The target was the histidine biosynthesis bifunctional protein HisIE, possibly a single domain of it, with the sequence: MSHSTDKEHLEEGSKLRLDYSKLKQVGTAQKNVLPVVVQDAVTREVLIMCYANRLALEKSIETRIATFWSTSRNELWVKGATSGDLLRVEEIRVNCEQNSVLYLVTPLGQGACHTKGSDHRSRKSCYYRRIDETGELGFLR

The starting design was a 74-residue minibinder with the sequence: GVEKLKRIEEELMEQGSKLHAKRLAKAKKKHKSGKLSDEEYKEEVAKILEYAANFFRVIRKLYAELIAKAEAAQ

Predicted structure:
Amino acid sequence: MSHSTDKEHLEEGSKLRLDYSKLKQVGTAQKNVLPVVVQDAVTREVLIMCYANRLALEKSIETRIATFWSTSRNELWVKGATSGDLLRVEEIRVNCEQNSVLYLVTPLGQGACHTKGSDHRSRKSCYYRRIDETGELGFLR
Amino acid sequence: GVEKLKRIEEELMEQGSKLHAKRLAKAKKKHKSGKLSDEEYKEEVAKILEYAANFFRVIRKLYAELIAKAEAAQ
């Protein structure tokens, strides 16, 4: 069984395969996280959504580098640490009920996504596909 | 202050060094097990080192800016 083939199909394919079990997985693995929306501070494009606990938020503030909590690995996750595609934190905002946050960032590398576009560069945003009128995925232009 | 920023920078550099060392060890294990050819192994190592260099360069640049701002505010 080829996991790399399945991952390529998931990230580069046109078949809709949403994982509705994600919040249950997060709640099972870690109870003290909240969602973080990450947005380009200049263009206002939404780049990625992640999770943070108190430690990850404190590290983001302290280091000025977007840091999250990996709910799958149960550890701090410095976004871009392996690739150099780090995100400088310009501002952190909170929602009205203080149960989600918004990181306004400046990308310091190619982009916020680990996937590569046709130019072989990291995609700027993880939201590079839309659900079309047939319920399948189309790539954004 | 400046001394705190310098300490945080060095902690990030150390964490990055450990992360990239783990990736090199994993690539070496794949090579020994036959999952990577000699040429694939060389390419994987070069990629890991390039990514590490990018990480260190970005951290040094960011912290040089933060430290300069902190020094100017004194």
């Amino acid at each position: 069984m080829s996991h790399s083939t399945d991952k390529e199909h998931l990230e580069e394919g046109s078949k809709l395969r949403l994982d509705y079990s994600k919040l249950k997985q997060v709640g099972t693995a870690q109870k003290n996280v909240l969602p973080v929306v990450v947005q380009d501070a200049v263009t206002r494009e939404v780049l990625i959504m992640c999770y943070a606990n108190r430690l990850a938020l404190e590290k983001s503030i302290e280091t000025r580098i977007a840091t999250f909590w990996s709910t799958s690995r149960n550890e701090l996750w410095v976004k871009g640490a392996t690739s150099g595609d780090l995100l400088r934190v310009e501002e952190i905002r909170v929602n009205c009920e203080q149960n989600s946050v918004l990181y306004l960032v400046t990308p310091l590398g190619q982009g916020a996504c680990h996937t590569k576009g046709s130019d072989h560069r990291s995609r700027k945003s993880c939201y590079y596909r839309r659900i079309d009128e047939t319920g399948e995925l189309g790539f954004l232009r | 202050g400046v001394e705190k920023l310098k300490r945080i920078e060095e902690e990030l550099m150390e964490q990055g060094s450990k992360l990239h060392a783990k990736r090199l060890a994993k690539a070496k294990k794949k090579h020994k097990s036959g999952k990577l050819s000699d040429e694939e192994y060389k390419e994987e190592v070069a990629k890991i080192l390039e990514y590490a260099a990018n990480f260190f360069r970005v951290i040094r640049k960011l912290y040089a800016e933060l430290i300069a701002k902190a020094e100017a505010a004194q």

The site comprised target residues E62 to I65 and A81 to G84, together with L86, R88 and L108, and two binder helices lay against it. All structures and binding outcomes described here were computed, and none was measured experimentally. Each variant was made from, and compared with, the incumbent, meaning the best design up to that point. Mutations always refer to the binder.

## Variant 1: K4H and F55K

K4H changed a first-helix lysine that grazed target E62, and F55K replaced a second-helix ring resting on target A81 and L86. Upon these mutations, the complex was predicted to form far less readily. No reliable binding mode emerged. Placing a charge against nonpolar side chains was the likely cost, although K4H may have contributed.

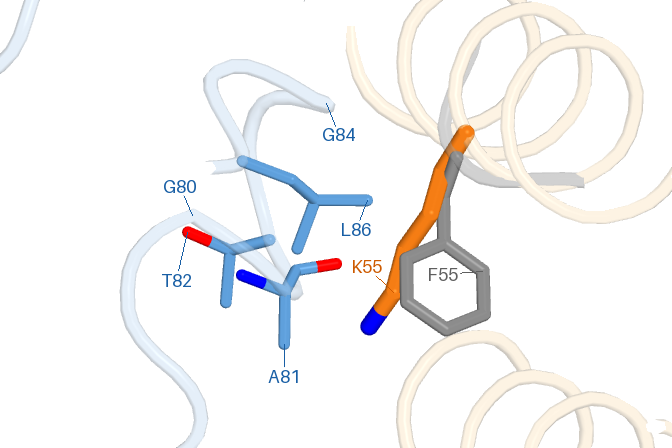
F55K laid onto the incumbent's pose near target A81 and L86, with the old side chain gray, the new one orange and target residues blue. Each close-up shows one of several predicted models, with close polar atoms joined by dashes; some don't hold up in repeat predictions, and the text doesn't count them.

## Variant 2: L62I and Y63F

L62I altered a second-helix leucine touching target I65 and R88, while Y63F altered a tyrosine that lay against target T63 and hydrogen-bonded to its backbone. The model suggested that the pair left affinity lower than before. The binder could not be placed with confidence. Loss of the tyrosine hydroxyl or the different branching of isoleucine could each have been responsible.

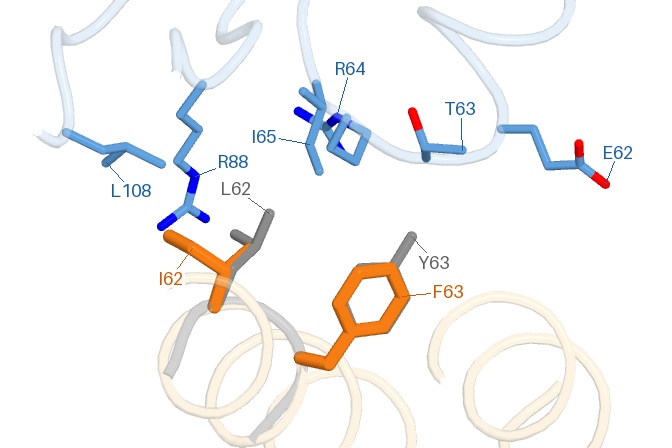
L62I and Y63F superimposed on the incumbent's pose, beside target T63, I65 and R88.

## Variant 3: K4L and F55Y

K4L removed the charge near target E62, and F55Y added a hydroxyl to the ring contacting target A81 and L86. Our calculations indicated that these mutations disfavored complex formation. With no dependable pose, the contacts offered no explanation, and neither mutation could be singled out.

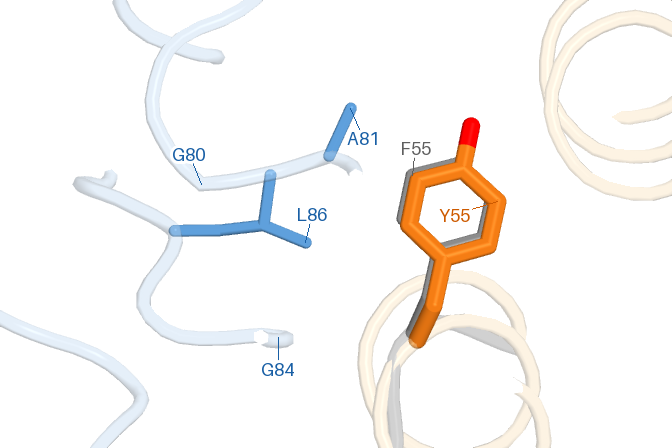
F55Y with target G80, A81, G84 and L86.

## Variant 4: H20M and V58S

H20M replaced a first-helix histidine hydrogen-bonded to the target backbone at A81 and T82, and V58S replaced a second-helix valine lying against target L86 and L108. Grafting both onto the incumbent loosened its predicted grip. The resulting geometry was uncertain. Methionine cannot reproduce those hydrogen bonds, and a serine hydroxyl is a poor partner for leucines, so either mutation may have hurt.

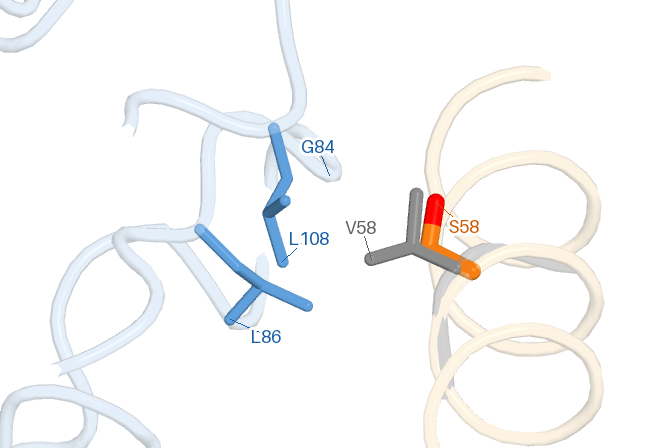
V58S laid onto the incumbent's pose, facing target L86 and L108.

## Variant 5: K4S and L66F

K4S shortened the residue beside target E62, and L66F enlarged a second-helix leucine that leaned on target R64. With these mutations, the modelled complex formed less readily. No convincing pose was found. The ring may have been too bulky, but K4 was also lost, as in variants 1 and 3, so a role for that lysine remained possible.

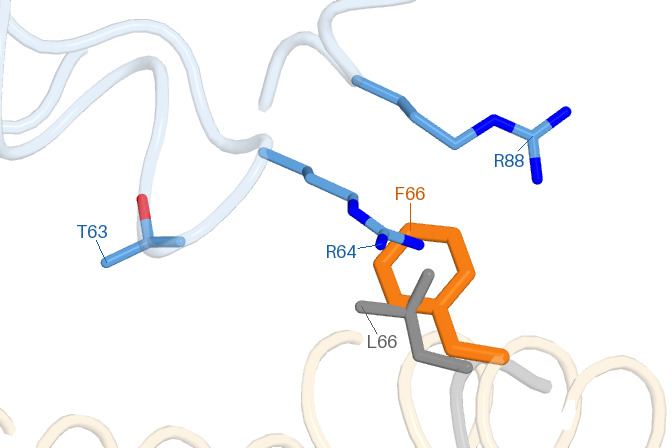
L66F with target T63, R64 and R88.

## Variant 6: K69E

K69E reversed the charge of a second-helix residue that had no persistent target contact. The model suggested that this raised affinity, and the variant became the incumbent. E69 formed a salt bridge with target R88, already the partner of binder E65, and binder L62 gained contact with target L108. The benefit probably came from offering the arginine a carboxylate in place of a like charge.

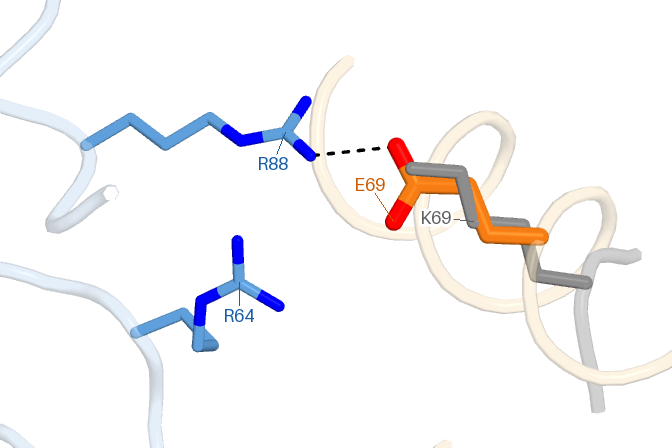
K69E with target R64 and R88.

## Variant 7: I8S

I8S put a small polar residue in the first helix, where isoleucine had nestled against target E62 and T63. Our calculations indicated that it strongly disfavored complex formation. The binder no longer adopted a well-defined pose. Although both target residues are polar, their side-chain carbons offer a packing surface, which serine was presumably too short and hydrophilic to cover.

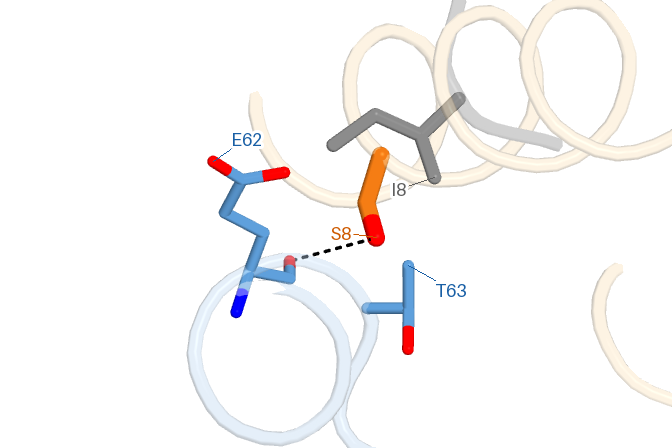
I8S with target E62 and T63.

## Variant 8: E65R

E65R replaced a second-helix glutamate that was salt-bridged to target R88. Introducing it into the incumbent weakened the predicted hold on the target. R65 now sat close to that arginine, so attraction had probably become repulsion, mirroring the result of K69E.

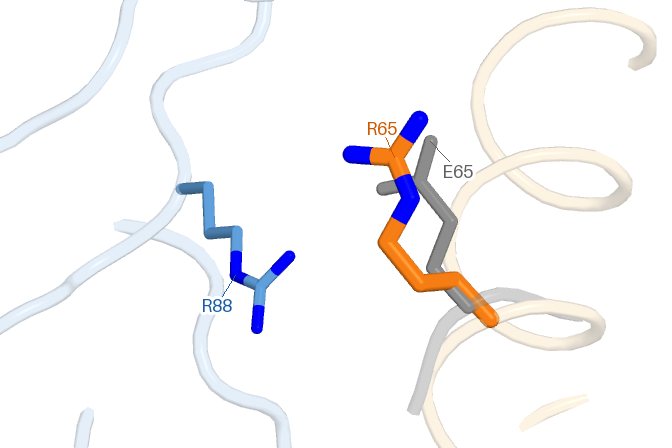
E65R with target R88.

## Variant 9: L62F

L62F enlarged the leucine seated among target I65, R88 and L108. Upon this mutation, the complex was expected to form much less readily. F62 kept those partners and also reached target R64, while binder H20 exchanged its hydrogen bond to the target T82 backbone for simple packing. The rigid ring may have shifted the binder on the site, illustrating that added contact need not mean a better fit.

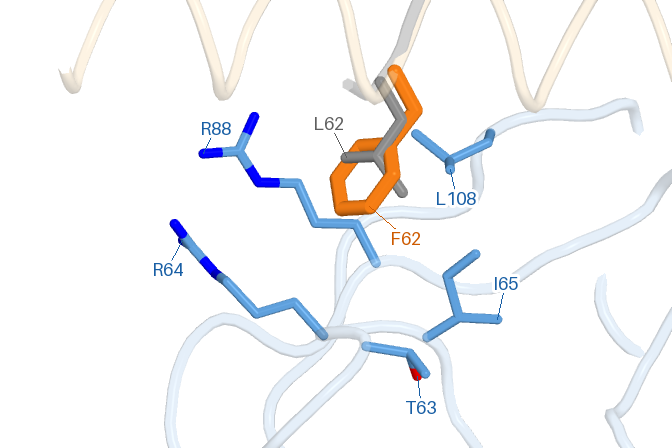
L62F among target R64, I65, R88 and L108.

## Variant 10: F55Y and V58A

F55Y again modified the ring on target A81 and L86, this time with V58A, which trimmed the valine touching target L86 and L108. The model placed affinity higher than before, and both mutations were carried forward. Y55 retained the ring's partners, whereas A58 kept only target L108. Positions 55 and 58 lie about a helical turn apart, so alanine may have made room for tyrosine. That would fit the opposite result of variant 3, but that design also differed at positions 4 and 69, and neither mutation was tested alone.

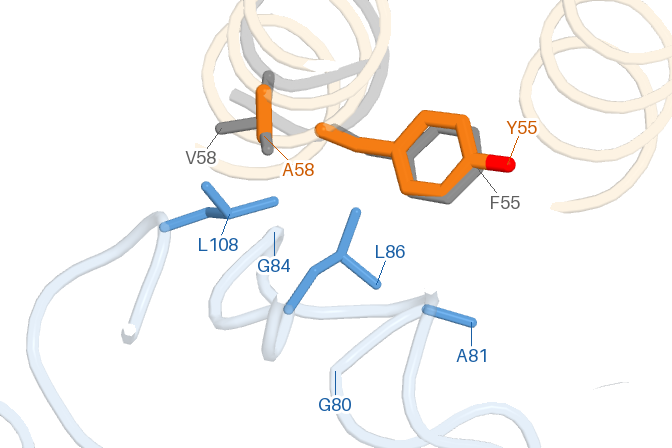
F55Y and V58A with target A81, L86 and L108.

## Variant 11: H20W and N54S

H20W enlarged the histidine, which by then rested against target T82, and N54S shortened a second-helix residue in marginal contact with target S83 and G84. By our calculations, the pair heavily disfavored complex formation. Both new residues kept the same neighbors, and binder R23 switched from packing against target T82 to hydrogen-bonding with its backbone. These modest changes did not explain so large a loss.

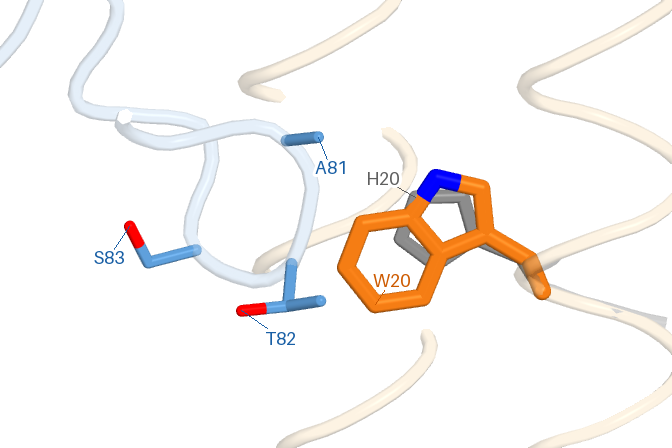
H20W with target A81, T82 and S83.

## Variant 12: I8V and Y55R

I8V shortened the isoleucine on target E62 and T63, and Y55R replaced the ring on target A81 and L86. Adding them to the incumbent loosened its computed grip. V8 reached only target T63, R55 traded the ring's packing for a hydrogen bond to the target A81 backbone, and binder L19 lost contact with that alanine. The new bond apparently could not repay the packing lost on both helices.

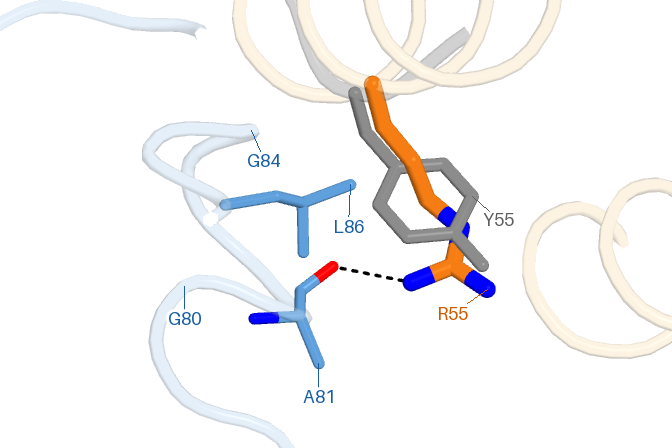
Y55R with target G80, A81, G84 and L86.

## Variant 13: A46E and Y51G

In the second helix, A46E changed a residue with no lasting target contact, and Y51G removed a ring lying on target T82 and S83. Upon these mutations, the complex was predicted to form more readily, making this the incumbent. E46 remained unengaged, and G51 only skimmed target T82 to G84. However, binder H20 and R23 gained hydrogen bonds to the target backbone at A81 and T82, respectively. Removing the ring may have let them settle closer, although a contribution from E46 could not be excluded.

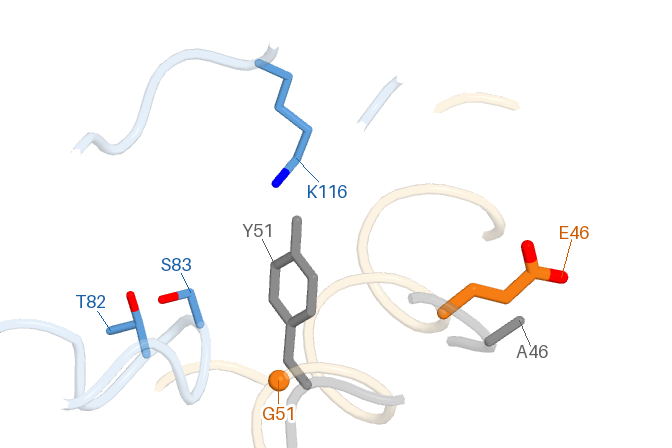
Y51G and A46E with target T82, S83 and K116.

## Variant 14: G51L

G51L restored bulk where glycine had lightly touched target T82, S83 and G84. The model suggested that this lowered affinity. L51 packed against target T82 and S83, and binder R23 lost its hydrogen bond to the T82 backbone. Because E46 was retained, this supported the inference that a large residue at position 51 obstructs a more useful interaction.

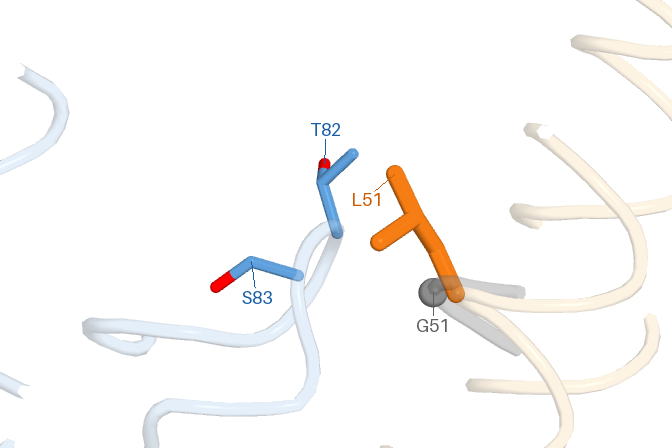
G51L with target T82 and S83.

## Variant 15: L62K

L62K introduced a positive charge at the leucine contacting target I65, R88 and L108. Our calculations indicated that complex formation was strongly disfavored, and they yielded no trustworthy pose. Lysine would probably have had to shed water between hydrophobic residues while also approaching an arginine.

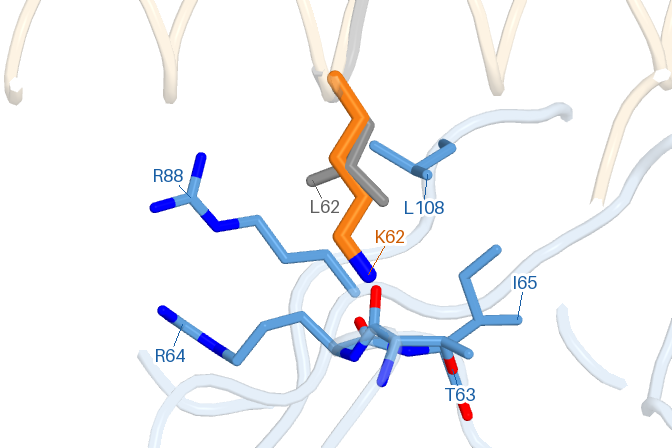
L62K superimposed on the incumbent's pose, among target I65, R88 and L108.

## Variant 16: I59L

I59L exchanged the second-helix isoleucine on target L86 for its isomer. Grafting it onto the incumbent left the predicted grip about the same, and it was not retained. L59 only brushed target I65 and L86, and binder L12 lost contact with target I65. The interface seemed to tolerate this small hydrophobic rearrangement.

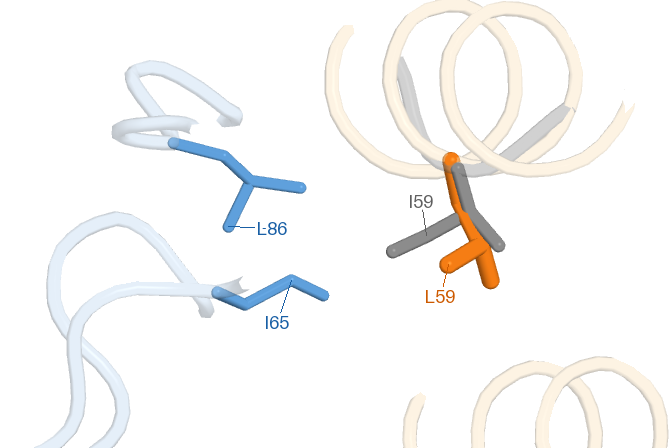
I59L with target I65 and L86.

## Variant 17: I8A and E69D

I8A truncated the isoleucine against target E62 and T63, and E69D shortened the glutamate paired with target R88. With both mutations, the modelled complex formed less readily. Neither new residue held a stable target contact, although binder I59 gained one with target I65. Each mutation preserved chemical character but sacrificed reach, and either could have caused the decline.

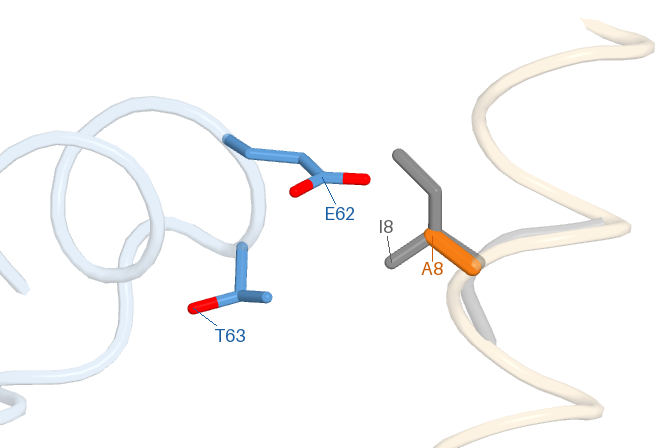
I8A with target E62 and T63.

## Variant 18: S33T and S37N

S33T in the first helix and S37N in the connecting loop changed serines that had no regular contact with the target. The model suggested that affinity stayed roughly where it was, and the incumbent was kept. Neither replacement engaged the target, as might be expected of conservative changes away from the site.

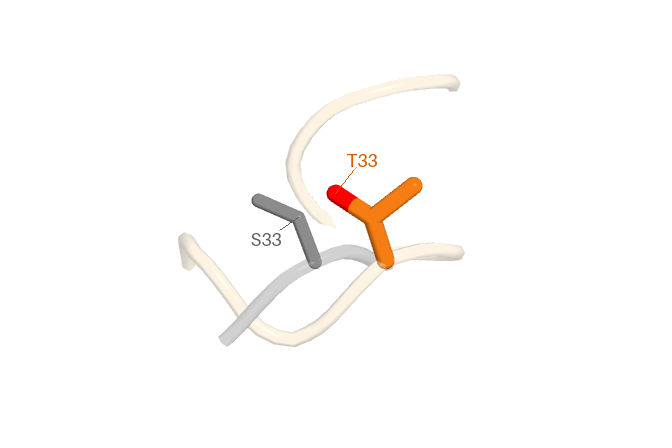
S33T, with no target residue near enough to be drawn.

## The final design and the target's preferences

The best design was variant 13, which carried A46E, Y51G, F55Y, V58A and K69E. It was predicted to bind far better than the starting design, through a confidently modelled interface.

Its sequence was: GVEKLKRIEEELMEQGSKLHAKRLAKAKKKHKSGKLSDEEYKEEVEKILEGAANYFRAIRKLYAELIAEAEAAQ

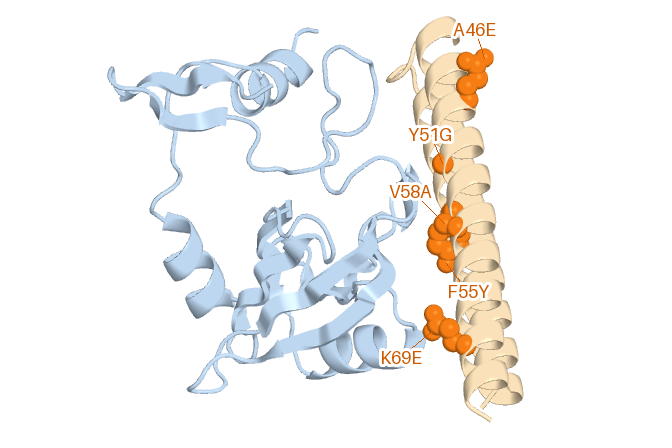
The whole final complex, with the target pale blue, the binder pale orange and side chains that differ from the start as orange spheres.

The predictions favored closely fitted aliphatic residues at two binder positions: isoleucine at 8, against target E62 and T63, and leucine at 62, among target I65, R88 and L108. They also favored glutamates at 65 and 69, both paired with target R88. Target A81 and L86 were best served by an aromatic ring at binder position 55, where tyrosine was an improvement only in the variant that also had alanine at 58. Position 59 accepted isoleucine or leucine.

The preferred design also hydrogen-bonded to the target backbone through binder H20, R23 and Y63, although none of these was mutated alone. Glycine at 51 appeared to leave room for the R23 bond.

The predictions argued against serine at 8, a large side chain at 51, an aromatic or positive residue at 62, and positive charge facing target R88. Less certainly, because the mutations came in pairs, they discouraged replacing binder K4, H20, Y63 or L66, using valine or alanine at 8, shortening E69, or placing a positive charge at 55.